Mutating a nanobody against a Vibrio lipoprotein-related protein

The target was a lipoprotein-related protein from Vibrio, shown whole or as one domain: MKRWMSIGLGVMAIGLSGCQSNEMQAMDKGASREQSVISGKVMYRERIALPDTAVLNVKLEDVSLADAPAKVLSEVELPTLGKQVPLAFTLPYDSEQIIDNHRYGLRIKIVDGERLLFINDYHIGVINDPESTDYVEAILKSAK

The starting nanobody, numbered sequentially like the target, was: EVQLVESGGGLVQAGGSLRLSCVASGITISILMLAWYRQPPGNERDWVATIYGDKTFYADSVKGRFTVSRDNAKNTLYLQMNSLEPEDTATYYCWDTLYEIWGQGTLVTVSS

Here is the predicted structure of the unmutated complex.
Amino acid sequence: MKRWMSIGLGVMAIGLSGCQSNEMQAMDKGASREQSVISGKVMYRERIALPDTAVLNVKLEDVSLADAPAKVLSEVELPTLGKQVPLAFTLPYDSEQIIDNHRYGLRIKIVDGERLLFINDYHIGVINDPESTDYVEAILKSAK
Amino acid sequence: EVQLVESGGGLVQAGGSLRLSCVASGITISILMLAWYRQPPGNERDWVATIYGDKTFYADSVKGRFTVSRDNAKNTLYLQMNSLEPEDTATYYCWDTLYEIWGQGTLVTVSS
């Protein structure tokens, strides 16, 4: 919208509020805290209705080690309760567990009891990913 | 019909405390992922806290000062806010992920 112009008018009388300025700068990191929640929508292209008992499972995984199992940092299981795709999800995670040069992705499944119905068949990058940080629209495939 | 109604907002001095409530109807909250968001005047909504099962999650700006909890018998979500600062001034909203439903919000004003 309208840009504040950080117009340099802010020549400082700030010395008066000293310590508070430091806390305000620390609080700048608050804007990046939105990366502690990943949100998104999940769909599939098949013309198949989900049973009422279907559950959406979303995992945040550290996938940095090619030859090791992915490490799960966060997982949610969201009952669908009769809702159909697109399905919303929110995946909270502990931002203190994030390592700057690591690669993170989502594993997304729709299951009914023990039956796998849909899963992502491609890497869904988040957090440190150049195209996606904290919002994802995922398209799943039927598990044959 | 699923409905969320917030209450408990008001005017409070810096350093004070408030407890917000969010009463759910039309669904049992024990099976929901519920969250608090807030919208400061003239700004967009920011995530505050989430409760999912026995797990709780907090934005860094409120960690250690705010506590989210639920009372399943009352079908109510709570946000206990301690050590309030003027920057916490906002309208606070309850959010349900499954139904994508917001409450109408409750205003919290923290005066210096």
């Amino acid at each position: 919208m309208k840009r504040w112009m950080s117009i340099g008018l802010g020549v400082m009388a700030i010395g008066l509020s000293g310590c508070q300025s430091n806390e305000m700068q620390a609080m700048d990191k608050g804007a990046s805290r939105e990366q502690s929640v990943i949100s998104g929508k999940v769909m599939y292209r098949e013309r198949i209705a989900l049973p009422d008992t279907a559950v959406l499972n979303v995992k945040l995984e550290d996938v940095s080690l090619a030859d090791a199992p992915a490490k799960v940092l966060s997982e949610v299981e969201l009952p669908t309760l009769g809702k159909q795709v697109p399905l919303a999800f929110t995946l909270p995670y502990d931002s203190e567990q994030i390592i700057d040069n690591h690669r993170y992705g989502l594993r997304i499944k729709i299951v009914d009891g023990e039956r796998l119905l849909f899963i992502n068949d491609y890497h869904i990058g988040v957090i440190n990913d150049p195209e996606s940080t904290d919002y994802v629209e995922a398209i799943l495939k039927s598990a044959k | 019909e699923v409905q969320l109604v917030e209450s408990g907002g008001g005017l409070v001095q810096a350093g004070g405390s408030l407890r917000l409530s969010c009463v759910a109807s039309g669904i049992t909250i024990s099976i929901l992922m519920l969250a608090w968001y807030r919208q400061p005047p003239g700004n967009e909504r920011d995530w505050v806290a989430t409760i999912y099962g026995d797990k709780t999650f907090y934005a860094d700006s409120v960690k250690g000062r705010f506590t989210v909890s639920r009372d399943n018998a009352k079908n109510t979500l709570y946000l206990q806010m301690n050590s309030l600062e003027p920057e916490d001034t906002a309208t606070y909203y309850c959010w349900d992920t499954l139904y994508e439903i917001w409450g109408q919000g409750t205003l919290v004003t923290v005066s210096s």

Nothing was measured in the laboratory; all structures and effects on binding are computed predictions.

The first variant combined Y52E, L98S and E100L. In CDR2, Y52 had packed on target V76 and E77 and hydrogen-bonded to the E77 backbone. In CDR3, L98 had rested against target T80, L81 and K83, while E100 formed a salt bridge with K41 and touched A88. Predicted affinity fell steeply, and no reliable pose emerged. Nonpolar packing and a charge pair were disturbed together, so no single mutation could be blamed.

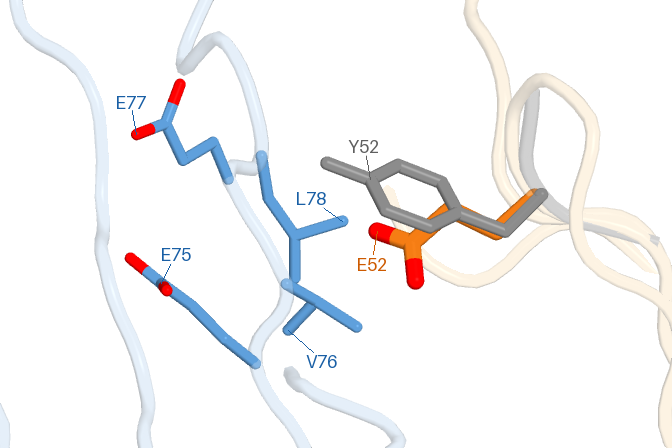
Y52E is shown with target E75, V76, E77 and L78, with the old side chain gray, the new one orange and the target's residues blue. Only one of the repeated predictions is pictured each time, with dashes for its possible hydrogen bonds; some don't hold up in repeat predictions, and the text doesn't count them.

E100H changed only the glutamate that paired with target K41. This variant was predicted to bind far worse and could not be placed with confidence. Histidine is mostly uncharged at neutral pH, so the likely cost was the salt bridge.

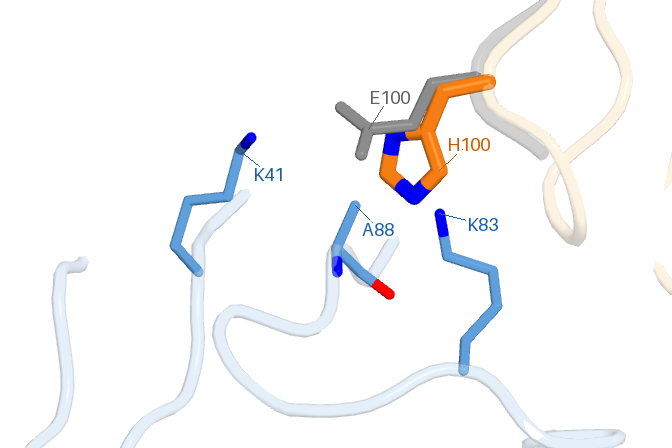
E100H is shown with target K41, K83 and A88.

L98P replaced the CDR3 leucine lying against target T80, L81 and K83. Predicted affinity was much lower, with no dependable pose. Proline has less reach than leucine and restricts the backbone, and either property could have spoiled the fit.

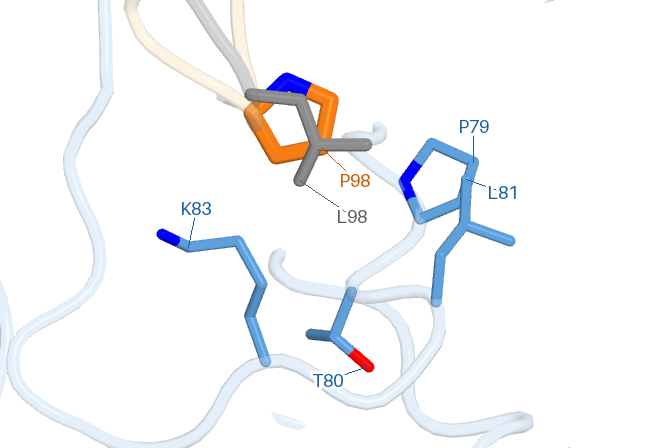
L98P is shown with target P79, T80, L81 and K83.

Next came M33W, Y52F and F57H together. M33, in CDR1, had lain across target V76, L78, T90 and P92; Y52 had contacted V76 and E77; and F57, in CDR2, had packed on P92. The combination was predicted to diminish binding greatly, and its pose was uncertain. Tryptophan may have been too bulky, but the missing tyrosine hydroxyl and the more polar ring at 57 were also plausible causes.

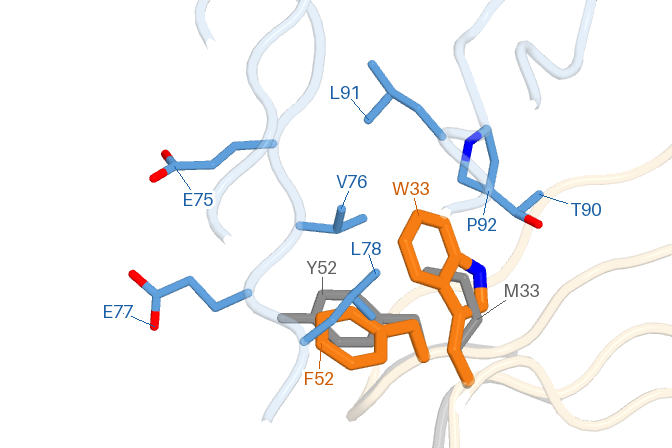
M33W and Y52F are shown with target E75 to L78 and T90 to P92.

Another variant carried I31E, M33Q and T97L. I31 of CDR1 had touched target L81, M33 the patch around L78 and T90, and T97 of CDR3 the aromatic F89. Predicted affinity dropped sharply, leaving no trustworthy structure. Two greasy side chains had become polar and a small one had grown, and their effects could not be separated.

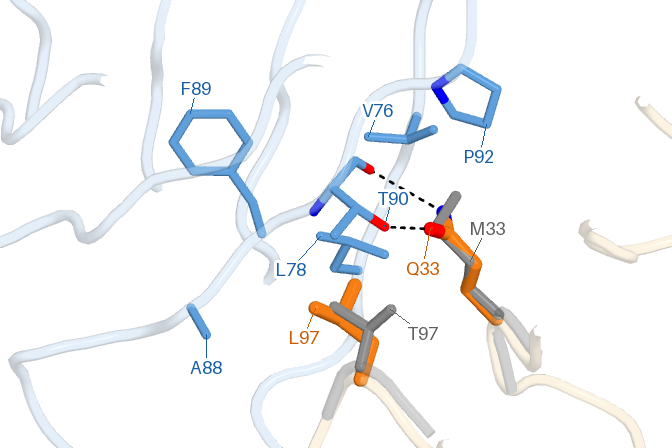
M33Q and T97L are shown with target V76, L78, A88, F89, T90 and P92.

M33L altered only the methionine that spanned target V76, L78, T90 and P92. It was predicted to bind better and became the template. Leucine kept the contacts with L78 and T90 but not the others, and binder Y52 stopped packing on E77 while retaining its hydrogen bond. These losses did not explain the gain, although a less flexible side chain may have been easier to settle against the target.

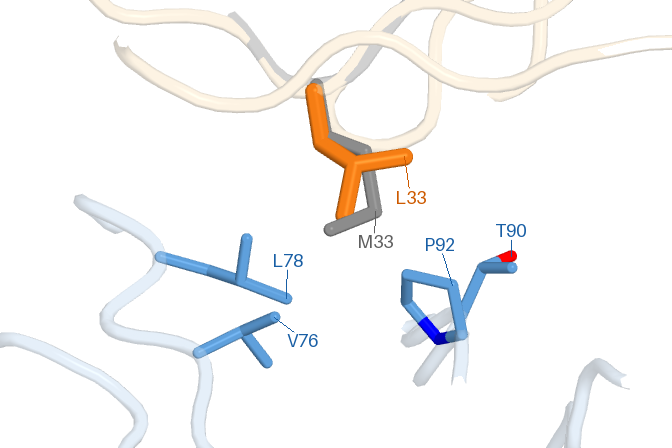
M33L is shown with target V76, L78, T90 and P92.

On this template, Y52D replaced the tyrosine that packed on target V76 and bonded to the E77 backbone. Predicted affinity was far lower, and the model found no convincing pose. Aspartate probably offered V76 too little nonpolar surface while bringing negative charge toward target E75 and E77.

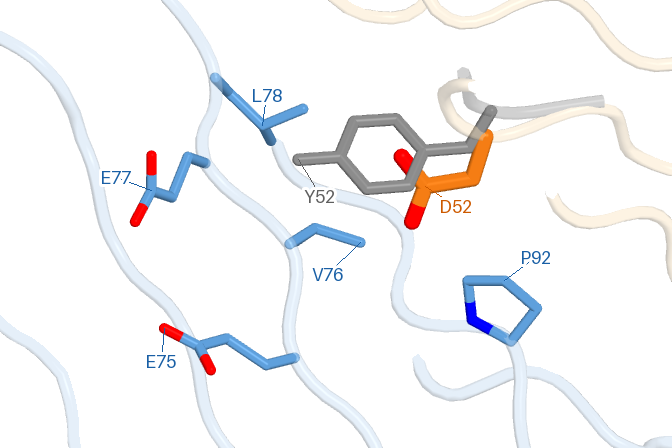
Y52D is shown with target E75 to L78 and P92.

F57R, A59Y and Y99F were then introduced together. F57 had packed on target P92, A59 of CDR2 had only grazed E34, and Y99 of CDR3 had leaned on K83. The variant was predicted to bind much worse and had no reliable placement. Losing the ring at 57 was one possible cause, alongside added bulk at 59 and the missing hydroxyl at 99.

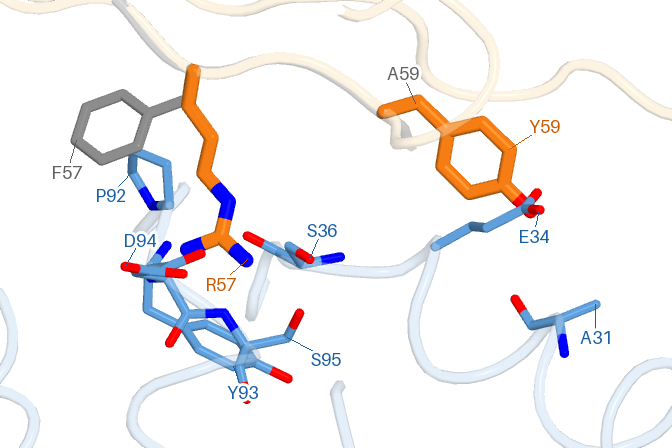
F57R and A59Y are shown with target A31, E34, S36 and P92 to S95.

F57Y added a hydroxyl to the ring resting on target P92. Predicted affinity was essentially unchanged, and the template was kept. In a shifted pose, the tyrosine touched both P92 and target Y93, and binder L33 reached V76. The ring apparently still did its job, and the extra contacts brought no net benefit.

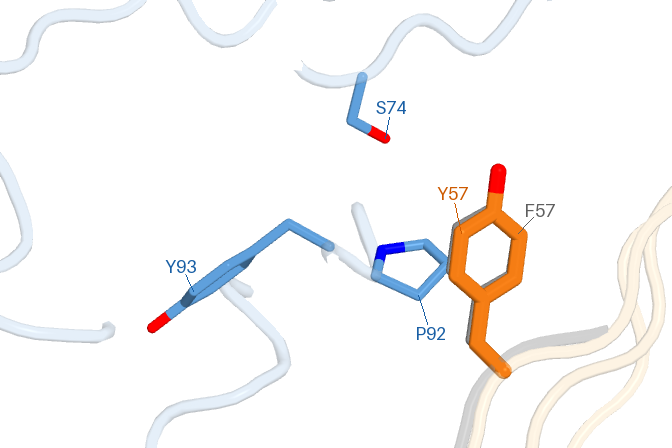
F57Y is shown with target S74, P92 and Y93.

E100Q exchanged the glutamate beside target K41 and A88 for its neutral amide. This was predicted to diminish binding severely, with no confident pose remaining. Glutamine has nearly the same shape and can still form hydrogen bonds, so this result, together with E100H, pointed to the negative charge as the feature that mattered.

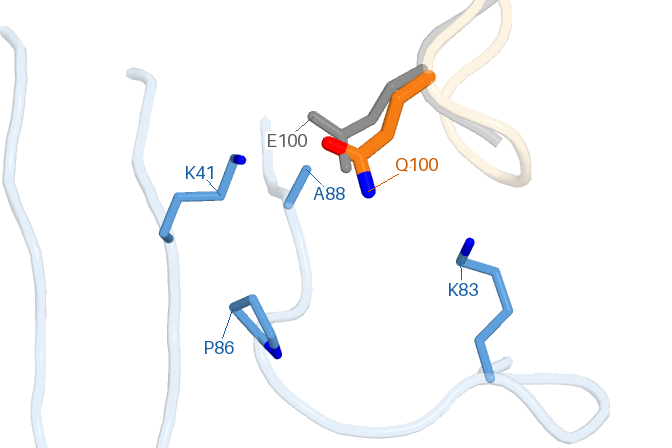
E100Q is shown with target K41, K83, P86 and A88.

F57M put a flexible chain in place of the phenylalanine on target P92. Predicted affinity fell a long way, and the pose became uncertain. Since tyrosine had been tolerated, being hydrophobic was probably not enough here. A flat aromatic face stacks well against a proline ring, and methionine cannot supply one.

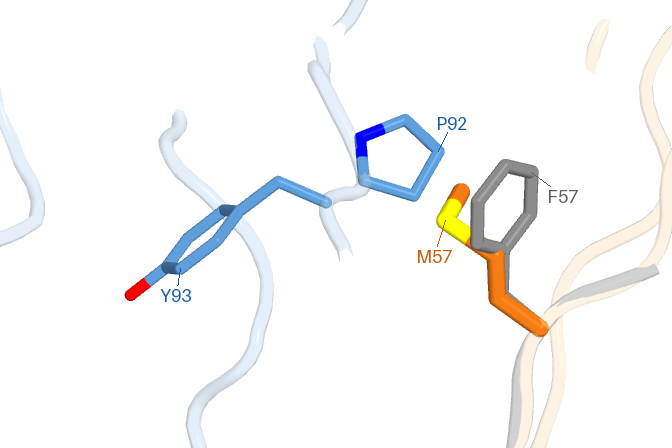
F57M is shown with target P92 and Y93.

L34N changed a CDR1 residue that had no stable contact with the target. Predicted affinity rose, and this variant, which retained M33L, became the template. N34 made no stable contact either, but the pose moved. Binder S30 now met target L81, L32 met P79, and framework W47 reached P92, while L33 left L78 and T90. Y52 gave up its bond to the E77 backbone and now packed on V76 and L78 and hydrogen-bonded to T90. The benefit was presumably indirect, perhaps through the way CDR1 was held.

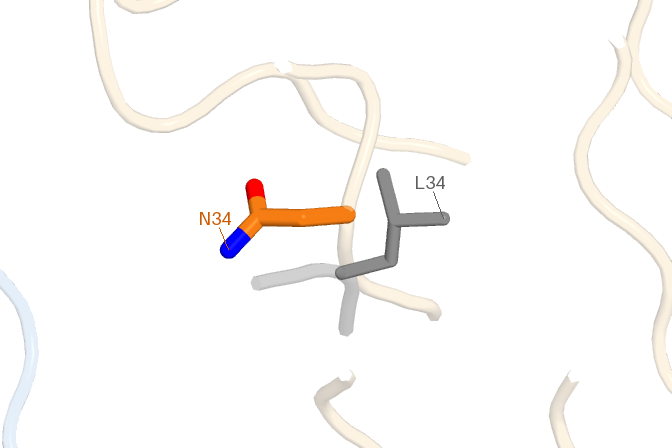
L34N is shown with no target residue near enough to be drawn.

I31E, this time alone, replaced an isoleucine that now only brushed target L81. The variant was predicted to bind far worse. E31 found no steady partner, and the pose shifted so that binder S30 lost L81 and Y52 traded its bonds to T90 for one to the E77 backbone. Binder E100 gained a salt bridge with target K83, which evidently did not compensate. The damage may have come from the rearrangement more than from position 31 itself.

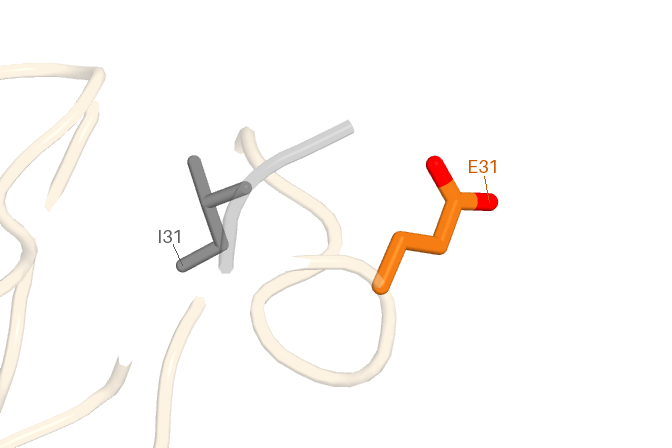
I31E is shown without target residues, as none lies close enough.

T50K, Y52S and L98F formed the next variant. T50, in CDR2, had packed on target P92; Y52 had covered V76 and L78 and bonded to T90; and L98 had contacted T80, L81 and K83. Predicted affinity was much lower, with no credible pose. Crowding at 50 or 98, or lost nonpolar surface at 52, could each have contributed.

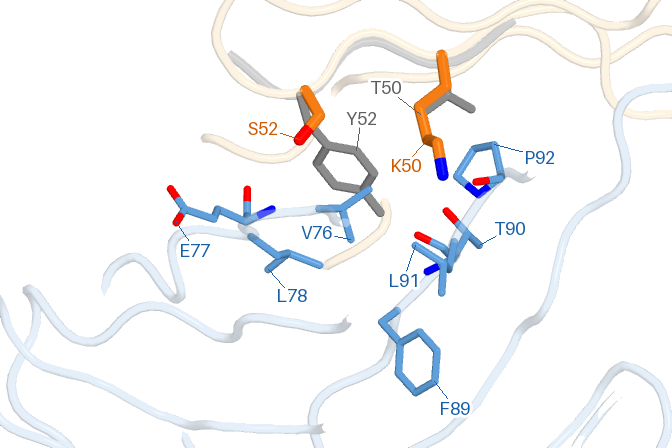
Y52S and T50K are shown with target V76 to L78 and F89 to P92.

L33E changed a leucine that had no lasting target contact in this template. It was predicted to bind worse. E33 packed on target L78 and T90 without hydrogen-bonding to them. As the pose shifted, binder I31 settled on L81 and Y52 returned to E77, but the contacts that S30, L32 and W47 had gained with L34N disappeared. A carboxylate pressed against the target without a polar partner probably paid for shedding water and got little back.

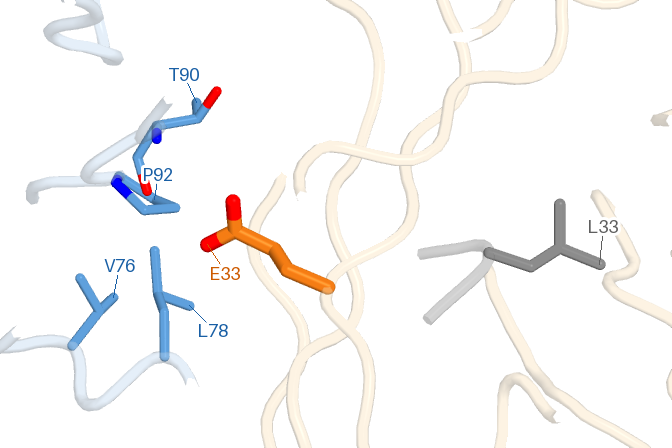
L33E is shown with target V76, L78, T90 and P92.

I31E, L33E and Y52V were then combined. In the template, I31 had skimmed target L81, L33 had lacked a steady contact, and Y52 had packed on V76 and L78 while bonding to the side chain and backbone of T90. Predicted affinity rose greatly, and this variant became the template. E33 packed on L78 and T90 and took over the hydrogen bonding to T90, while V52 kept the contact with V76 and E31 lightly touched P79. In the shifted pose, binder T97 gained target A88, while S30 lost L81 and L32 lost P79. Each glutamate had lowered predicted affinity alone, so context mattered. The smaller valine may have made room for E33 to satisfy its carboxylate at T90, but Y52V was never tried alone and no one mutation could be credited.

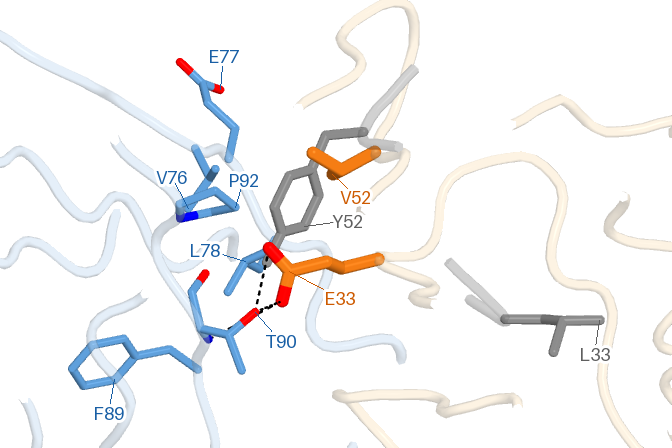
Y52V and L33E are shown with target V76, E77, L78, F89, T90 and P92.

That variant was the best overall, with a confidently modelled interface and far higher predicted affinity than the start. It carried I31E, L33E, L34N and Y52V: EVQLVESGGGLVQAGGSLRLSCVASGITISELENAWYRQPPGNERDWVATIVGDKTFYADSVKGRFTVSRDNAKNTLYLQMNSLEPEDTATYYCWDTLYEIWGQGTLVTVSS

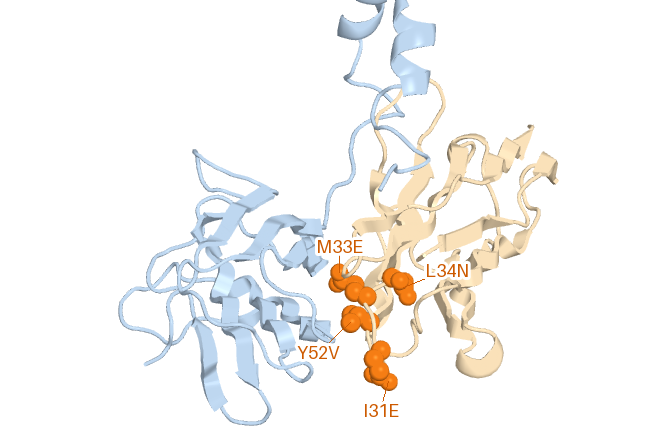
The final complex is shown with the target pale blue, the binder pale orange and the side chains that differ from the start as orange spheres.

For this target, the predictions favored a binder that covered the strand residues V76, L78, T90 and P92 while satisfying nearby polar groups. They favored a negative charge at binder position 100 for target K41, phenylalanine or tyrosine at 57 for P92, and leucine at 98 against T80, L81 and K83. Positions 33 and 52 were best chosen together, with glutamate bonding to T90 and valine covering V76, in a design that also had E31 and N34.

Other binder contacts in the final model were never tested singly. They included L32 on target L81, W47 on S36, V37 and P92, T50 on P92, T97 on A88 and F89, and Y99 on K83, plus a hydrogen bond from K55 to the E75 backbone and a salt bridge from K63 to D94. The predictions argued against neutralizing position 100, placing proline at 98, aspartate at 52 or methionine at 57, and adding glutamate at 31 or 33 in isolation.